Researcher: The target is a secretion system C-terminal sorting domain-containing protein from Bacteroidota, and the binder is a minibinder.

Target: MVRISIFDLENDLLEQGLSSDHSDNSMLEIYPNPTSSSIRIKNLFSTFEQSAFILYDMTGRVVMKHQIPNGIFTFELDLGMLANGVYQLQIRTANTLQTRKIILEH
Starting binder: EEEEEEEEIEFPLPGGGVGIIVRYKAAYKDPPAPPPPPPDPPDDDWTVIRTRFENKDGTYFYVDYYYRDPD

Backbone model:
Amino acid sequence: MVRISIFDLENDLLEQGLSSDHSDNSMLEIYPNPTSSSIRIKNLFSTFEQSAFILYDMTGRVVMKHQIPNGIFTFELDLGMLANGVYQLQIRTANTLQTRKIILEH
Amino acid sequence: EEEEEEEEIEFPLPGGGVGIIVRYKAAYKDPPAPPPPPPDPPDDDWTVIRTRFENKDGTYFYVDYYYRDPD
């Protein structure tokens, strides 16, 4: 079995500035981070509309992706079965793309 | 009386894995007894990620995402 995954280089370069320490200055709050099991994603100003998320592992492999139903204010991911490590959570809305580093330690 | 909905959608993933989405929808207004666990995967090669979506009115529902490493 061969997994060939070339993540989008321009995505990596352009989105790095939005993925910061434990910044809560964006429209989204993501906590706790580091986490031992679950993370909560909260939209501070509005509901999610035409939105989706993708979770990548540290090799760039897609672990999960899902559309966020319209009208959702918050959602919670249970990462309890994932291996310890660093993940990238990418959240796409109609007009924005944000990427956040998630640190999982259980 | 509560209404519960389940649906299964199997699809291939980028990178050669297989995903199954099991949507468990129940409108919960108060914290009940713990929700039922995700259904067991076919074998231990699978990873389950549960997402809890919360509606504006304080109800919520679950979607369980099953992912299998392509090896």

Modeller: Structures and outcomes here are both computed, not measured: each mutation's effect comes from comparing how a structure prediction model scores the interface with and without it.

Researcher: Trial 1 pairs Phe53→Tyr with Tyr65→Phe, on neighbouring strands of the binder. Would you keep the variant or drop it?

Modeller: Keep it; predicted binding improves. Binder Phe53 packs on target His66, Ile68, Pro69, Ile72 and Phe75. Tyr53 keeps all of those and adds a hydrogen bond to His66. Phe65 still packs on target Met64, as Tyr65 did. A plausible reason is that tyrosine keeps the aromatic ring while giving polar His66 a partner, though the two mutations aren't separated. Both enter the template.

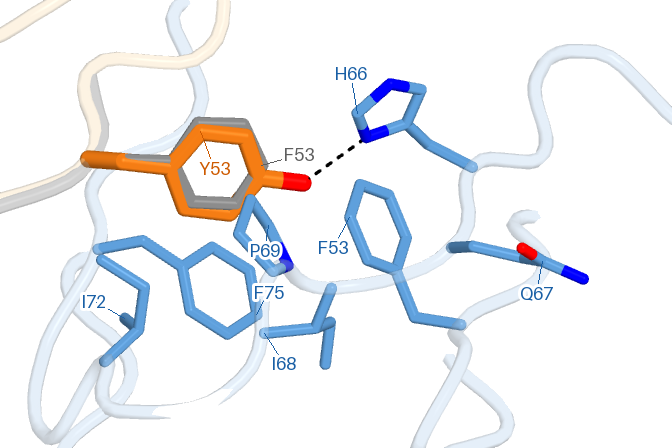
Phe53→Tyr with target His66, Ile68, Pro69, Ile72 and Phe75; the old side chain is gray, the new one orange and the target's residues blue. In every panel, a dashed line is a polar contact in that particular model; the discussion ignores those that don't recur across predictions.

Researcher: Trial 2 combines Arg50→Gln with Phe65→Arg. I'm tempted to drop it from the panel. Would that mean missing a better binder?

Modeller: No, drop it; predicted binding declines sharply. In the template, Arg50 makes a backbone hydrogen bond with target Asp78, and Phe65 packs on target Met64. The variant has no reliably placed interface, so its new contacts can't be read. One likely problem is a charged arginine replacing an aromatic ring against nonpolar Met64. The template stays as it is.

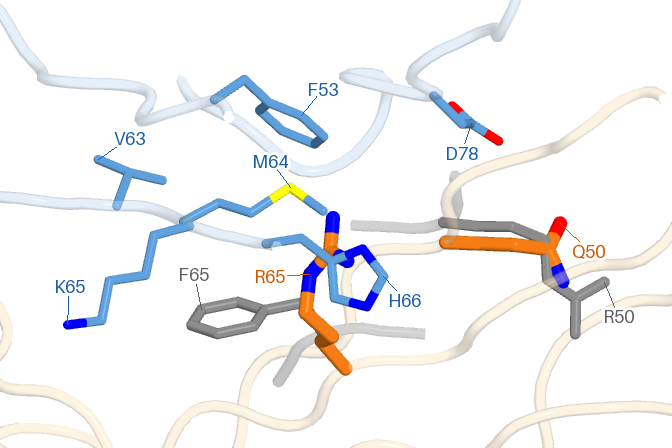
Phe65→Arg and Arg50→Gln laid onto the template's pose, near target Met64, His66 and Asp78.

Researcher: Briefly: Glu54→Asp with Phe65→Leu, trial 3, and binding?

Modeller: Impairs it, by a wide margin in the predictions. Template Glu54 forms a salt bridge with target Arg40, packs on target Thr74 and shares a backbone hydrogen bond with it. Aspartate keeps the charge but is shorter, and leucine keeps Phe65 nonpolar but removes its ring. Either change could weaken the fit. The model doesn't settle on a pose, so the loss can't be divided between them, and neither is carried forward.

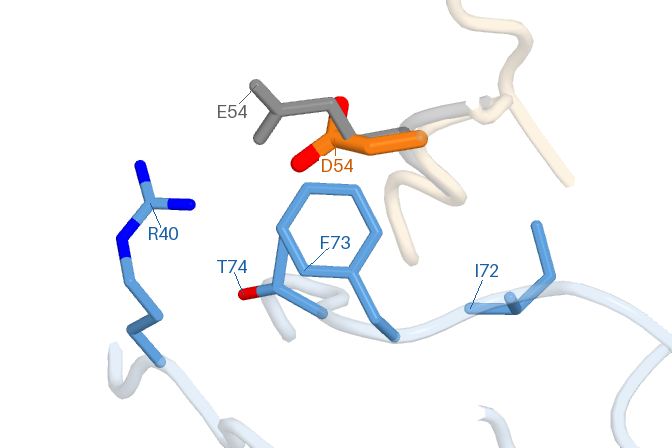
Glu54→Asp laid onto the template's pose, near target Arg40, Phe73 and Thr74.

Researcher: Trial 4 makes two same-charge swaps, Arg52→Lys in strand 3 and Asp69→Glu in a loop. Would it be possible for you to tell me how binding shifts, if at all?

Modeller: It doesn't shift appreciably in the predictions. Lys52 keeps the backbone hydrogen bond with target Glu76 but loses Arg52's salt bridge to it. Glu69 preserves Asp69's salt bridge with target Arg61. Keeping both charges probably limits the disturbance. With no gain, the template is unchanged.

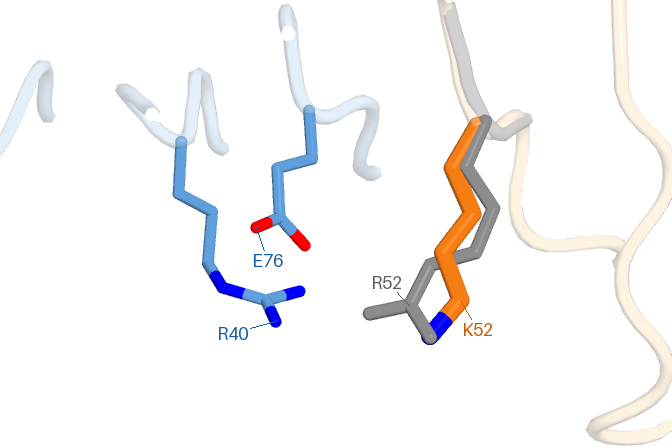
Arg52→Lys beside target Arg40 and Glu76.

Researcher: Trial 5 trims Val63→Ala in strand 4 and neutralizes Asp69→Asn. Would you keep the variant or drop it?

Modeller: Drop it; predicted binding suffers. Val63 packs on target His66, and the smaller Ala63 holds no lasting contact. Asn69 also loses the salt bridge with target Arg61. Lost nonpolar bulk at 63 is a reasonable suspect, but this pair alone can't separate it from the lost charge. Val63 and Asp69 remain.

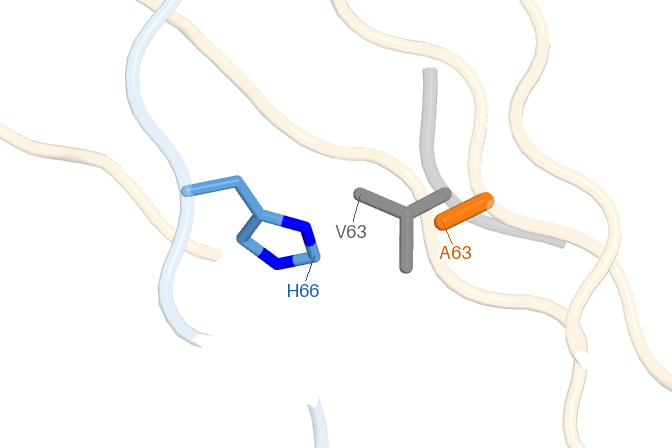
Val63→Ala beside target His66.

Researcher: Trial 6 brings Tyr53→Asp and Asn55→Tyr, both in strand 3. I'm tempted to drop it from the panel. Would that mean missing a better binder?

Modeller: No, drop it; predicted binding falls steeply. Tyr53 sits among target His66, Ile68, Pro69, Ile72 and Phe75, while Asn55 only grazes Ile72 and Phe73. Aspartate removes the ring and brings a negative charge to a largely nonpolar patch, which probably hurts. The variant's interface is too uncertain to show what Tyr55 does. The template keeps Tyr53 and Asn55.

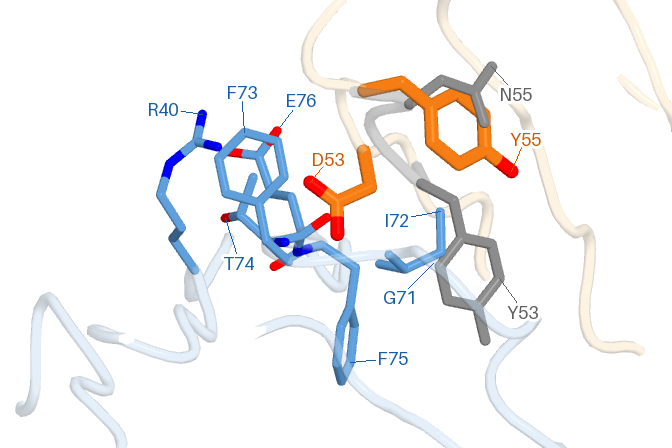
Tyr53→Asp and Asn55→Tyr laid onto the template's pose, near target Ile72, Phe73 and Phe75.

Researcher: Briefly: Arg50→His with Asp69→Leu, trial 7, and binding?

Modeller: Impairs it, again severely by prediction. Arg50's recorded contact is a backbone hydrogen bond with target Asp78, so the contacts don't explain why its side chain would matter. Leu69 cannot maintain Asp69's salt bridge with target Arg61. No trustworthy pose emerges, and the two effects stay entangled. Neither mutation is adopted.

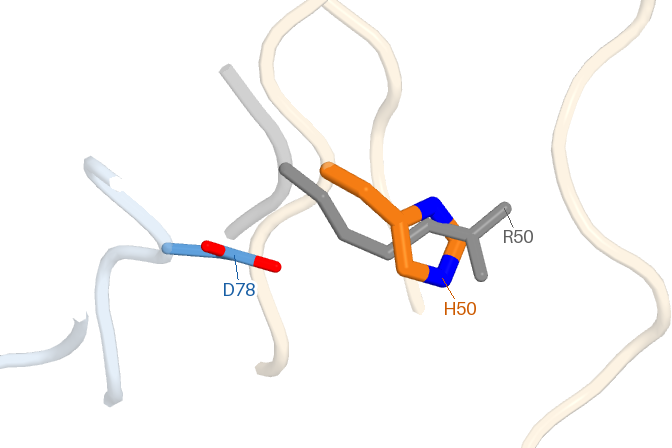
Arg50→His laid onto the template's pose, near target Asp78.

Researcher: Trial 8 reverses a loop charge with Lys56→Glu and removes another with Asp69→Gln. Would it be possible for you to tell me how binding shifts, if at all?

Modeller: It doesn't shift meaningfully in the model. Lys56 only brushes target Gly71 and Phe73; Glu56 touches them just as lightly, along with Thr47. Gln69 loses the salt bridge with target Arg61 but stays near it. Such light contact at 56 may explain the tolerance, and the salt bridge at 69 looks dispensable in this pairing. The template stands.

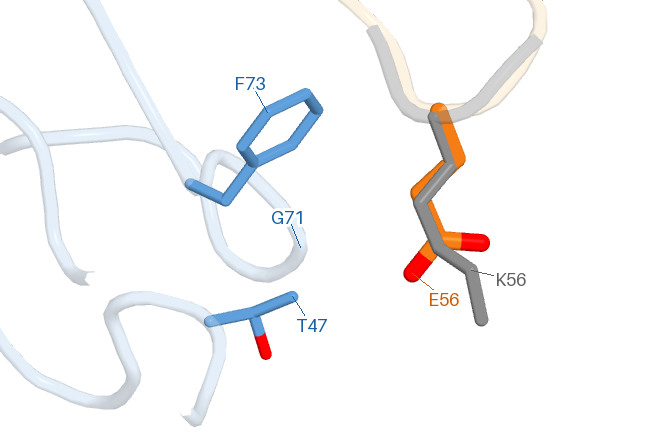
Lys56→Glu near target Thr47, Gly71 and Phe73.

Researcher: Trial 9 shortens Leu13→Val in strand 1 and swaps Lys56→Arg. Would you keep the variant or drop it?

Modeller: Drop it; predicted binding weakens. Leu13 packs on target Val62, but Val13 makes no stable contact, and neighbouring Phe11 loses its packing on target Lys65. Arg56 meanwhile packs more firmly on target Phe73. The shorter valine probably gives up useful nonpolar contact that Arg56 doesn't repay. Leu13 and Lys56 stay.

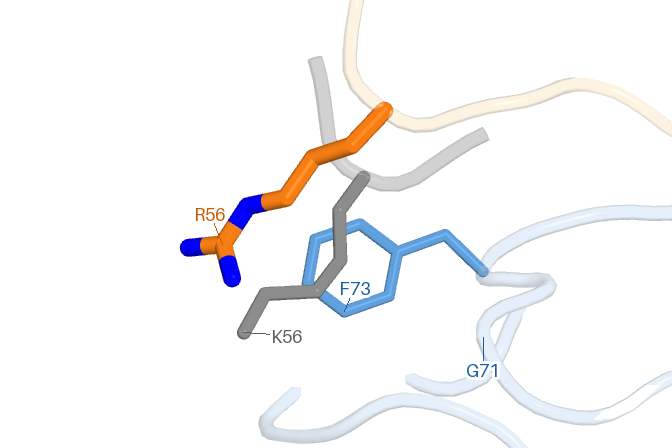
Lys56→Arg near target Gly71 and Phe73.

Researcher: Trial 10 has Thr51→Ile in strand 3 and Phe65→Tyr in strand 4. I'm tempted to drop it from the panel. Would that mean missing a better binder?

Modeller: No, it is predicted to bind about the same. Thr51 packs on target Phe75 and Leu77; Ile51 keeps both and reaches target Phe53, Met64 and His66 as well. Tyr65 still packs on Met64. The added nonpolar contact looks favorable, yet the pair brings no net gain, and the contacts don't show why. Thr51 and Phe65 remain in the template.

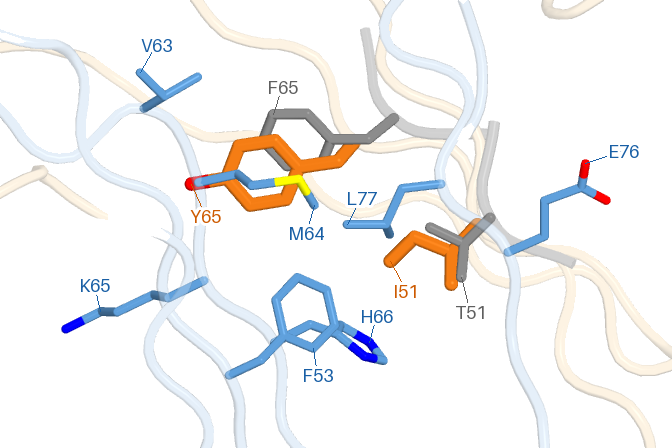
Thr51→Ile and Phe65→Tyr near target Phe53, Met64, His66 and Leu77.

Researcher: Briefly: Thr51→Ile again, now with Asp69→Pro, trial 11, and binding?

Modeller: Improves it, according to the predictions. Ile51 makes the same broad set of contacts, with target Phe53, Met64, His66, Phe75 and Leu77. Pro69 gives up the salt bridge with target Arg61, but Pro14 gains a backbone hydrogen bond with target Val62 and Phe65 adds packing on target Lys65. Greater nonpolar coverage from Ile51 is a likely contributor, though Pro69's share is unknown. Both mutations join the template.

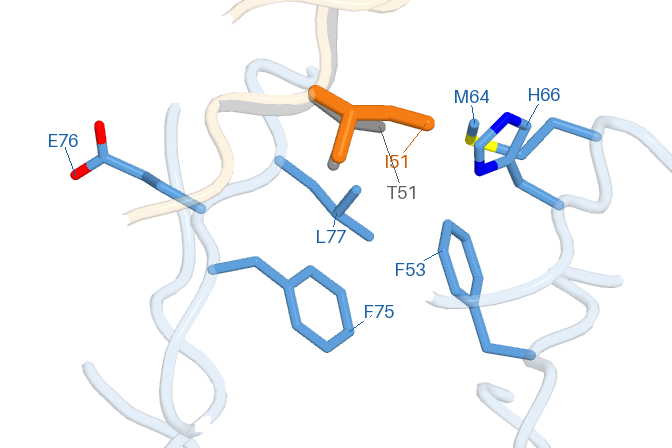
Thr51→Ile near target Phe53, Met64, His66, Phe75 and Leu77.

Researcher: Trial 12 puts Thr47→Ile near the start of strand 3 and Asn55→Arg near its end. Would it be possible for you to tell me how binding shifts, if at all?

Modeller: It shifts upward in the predictions. Ile47 packs on target Met81 and Leu82, as Thr47 does, but offers a larger nonpolar side chain, which plausibly suits them better. Arg55 makes only glancing contact with target Gly71, Ile72 and Phe73. Lys56 gains packing on target Thr47, while Arg52 loses its salt bridge with target Glu76. Both mutations are carried forward, their separate effects unresolved.

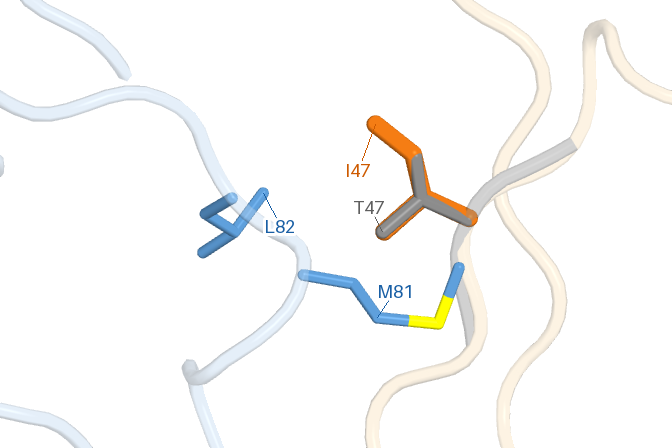
Thr47→Ile near target Met81 and Leu82, with the old binder laid onto the new pose.

Researcher: Trial 13 moves to the periphery, with Arg23→Asn in strand 2 and Pro32→Asn in a loop. Would you keep the variant or drop it?

Modeller: Keep it; predicted binding improves. Arg23 has no consistent target contact, and Asn23 only lightly touches target His66. Residue 32 stays clear of the target before and after. These contacts don't explain the gain, so no firm chemical lesson follows. Asn23 and Asn32 enter the template.

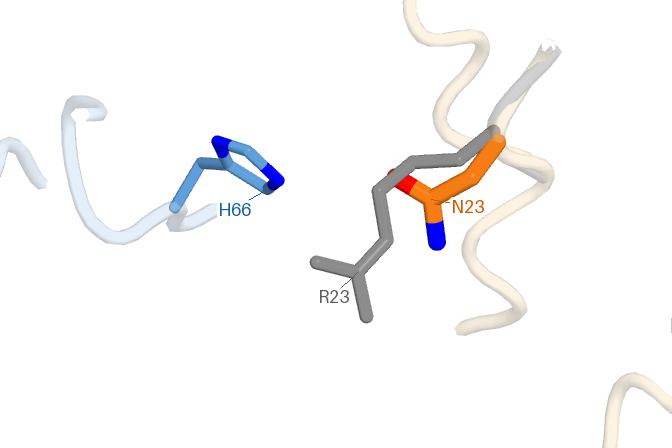
Arg23→Asn near target His66.

Researcher: Trial 14 joins Phe11→Tyr in strand 1 with Ile21→Asp in strand 2. I'm tempted to drop it from the panel. Would that mean missing a better binder?

Modeller: No, drop it; predicted binding drops heavily. Ile21 packs on target His66. Asp21 still does and adds a hydrogen bond, while Tyr11 loses Phe11's faint contact with target Lys65. The new hydrogen bond evidently doesn't rescue the variant; placing a charge where a nonpolar side chain packed may be costly. Phe11 and Ile21 are retained.

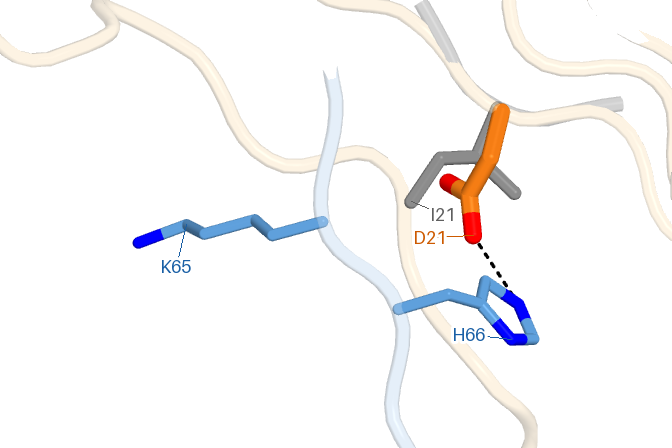
Ile21→Asp near target Lys65 and His66.

Researcher: Briefly: Phe11→Tyr with Phe65→Ile, trial 15, and binding?

Modeller: Impairs it, with a large predicted loss. Tyr11 keeps the slight contact with target Lys65, and Ile65 still packs on target Met64. However, Pro14 loses its backbone hydrogen bond with target Val62. Isoleucine is nonpolar but lacks phenylalanine's aromatic ring, which may matter at 65. The template is unchanged.

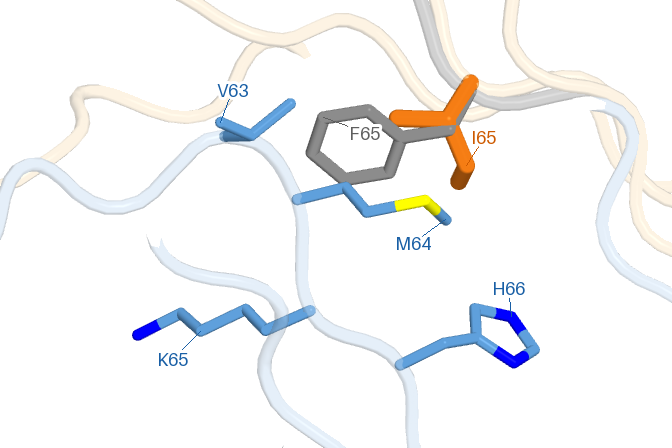
Phe65→Ile near target Met64, Lys65 and His66.

Researcher: Trial 16 tests Phe65→Ile with a different partner, the loop mutation Asp44→Pro. Would it be possible for you to tell me how binding shifts, if at all?

Modeller: It shifts downward, and strongly, in the predictions. Ile65 now packs on target His66 instead of Met64. Leu13 and Pro14 lose their contacts with target Val62, and Ile47 loses Leu82. Residue 44 touches nothing on the target in either version. The missing ring at 65 is again a reasonable suspect, but Pro44 could also disturb the binder itself. Neither mutation is kept.

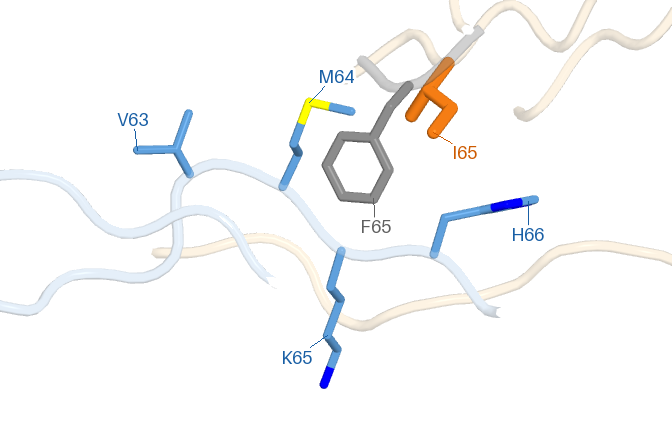
Phe65→Ile near target Met64, Lys65 and His66.

Researcher: Trial 17 returns to Ile21→Asp, this time with Glu1→Gly at the chain's start. Would you keep the variant or drop it?

Modeller: Drop it; predicted binding suffers. Asp21 still packs on target His66, here without a hydrogen bond, and residue 1 has no steady contact before or after. A charge replacing nonpolar Ile21 remains a plausible cause, though Gly1's effect isn't isolated. The template keeps Glu1 and Ile21.

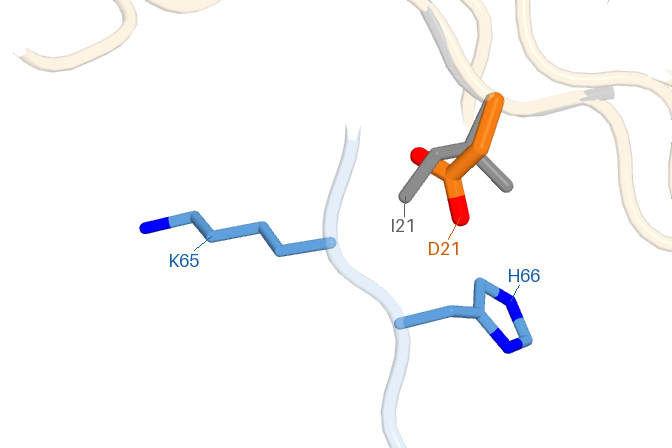
Ile21→Asp near target Lys65 and His66.

Researcher: Trial 18 changes Ile51→Met in strand 3 and Pro70→Gln in the end loop. I'm tempted to drop it from the panel. Would that mean missing a better binder?

Modeller: No, drop it; predicted binding worsens greatly. Met51 keeps target Phe53, Met64, His66 and Leu77 but loses Phe75. Gln70 loses Pro70's packing on target Arg61. Both positions surrender contact, which probably contributes, but their shares can't be assigned. Ile51 and Pro70 stay.

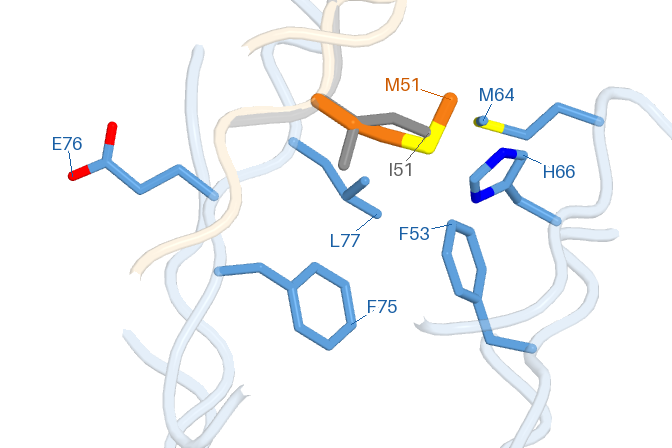
Ile51→Met near target Phe53, Met64, His66, Phe75 and Leu77.

Researcher: Which design finishes as the overall best?

Modeller: The template set in trial 13. It carries Tyr53, Phe65, Ile51, Pro69, Ile47, Arg55, Asn23 and Asn32, and is predicted to bind far better than the starting design. Whether it really binds is unknown.

Final binder: EEEEEEEEIEFPLPGGGVGIIVNYKAAYKDPNAPPPPPPDPPDDDWIVIRIRYERKDGTYFYVDFYYRPPD

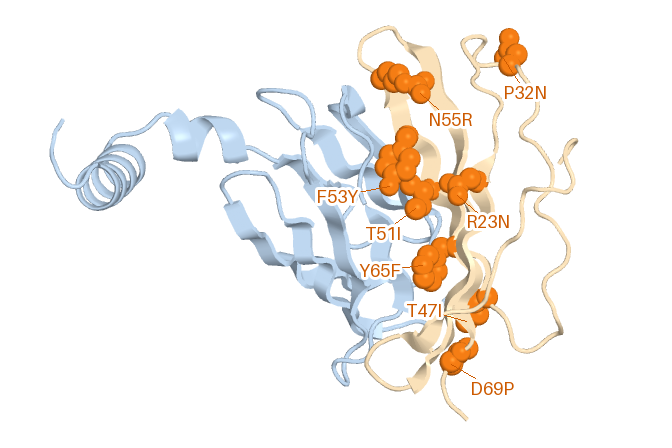
The whole final complex, with the target pale blue, the binder pale orange and the side chains that differ from the start shown as orange spheres.

Researcher: What does this target want from a binder?

Modeller: The predictions favor a binder whose strand 3 lines up with the target's edge, with backbone hydrogen bonds from residues 50, 52 and 54, and nonpolar side chains filling the surface around them.

At 53, they favor an aromatic ring, with tyrosine also reaching target His66; avoid aspartate. At 51, isoleucine covers a broad nonpolar patch, while methionine fares poorly alongside a change at 70. At 47, isoleucine suits target Met81 and Leu82.

At 65, keep an aromatic: phenylalanine is the safe choice and tyrosine is tolerated in one pairing, while arginine, leucine and isoleucine all appear in losing variants. Nonpolar side chains also look preferable at 13, 21 and 63, where shortening or adding charge accompanies losses.

Keep Glu54 opposite target Arg40, and be cautious at Arg50, where both replacements coincide with severe losses that the contacts don't explain. Positions 56 and 69 are more forgiving: the salt bridge from Asp69 can go without a predicted penalty in some pairings. Since every trial changes two residues, these remain preferences to test singly, not settled rules.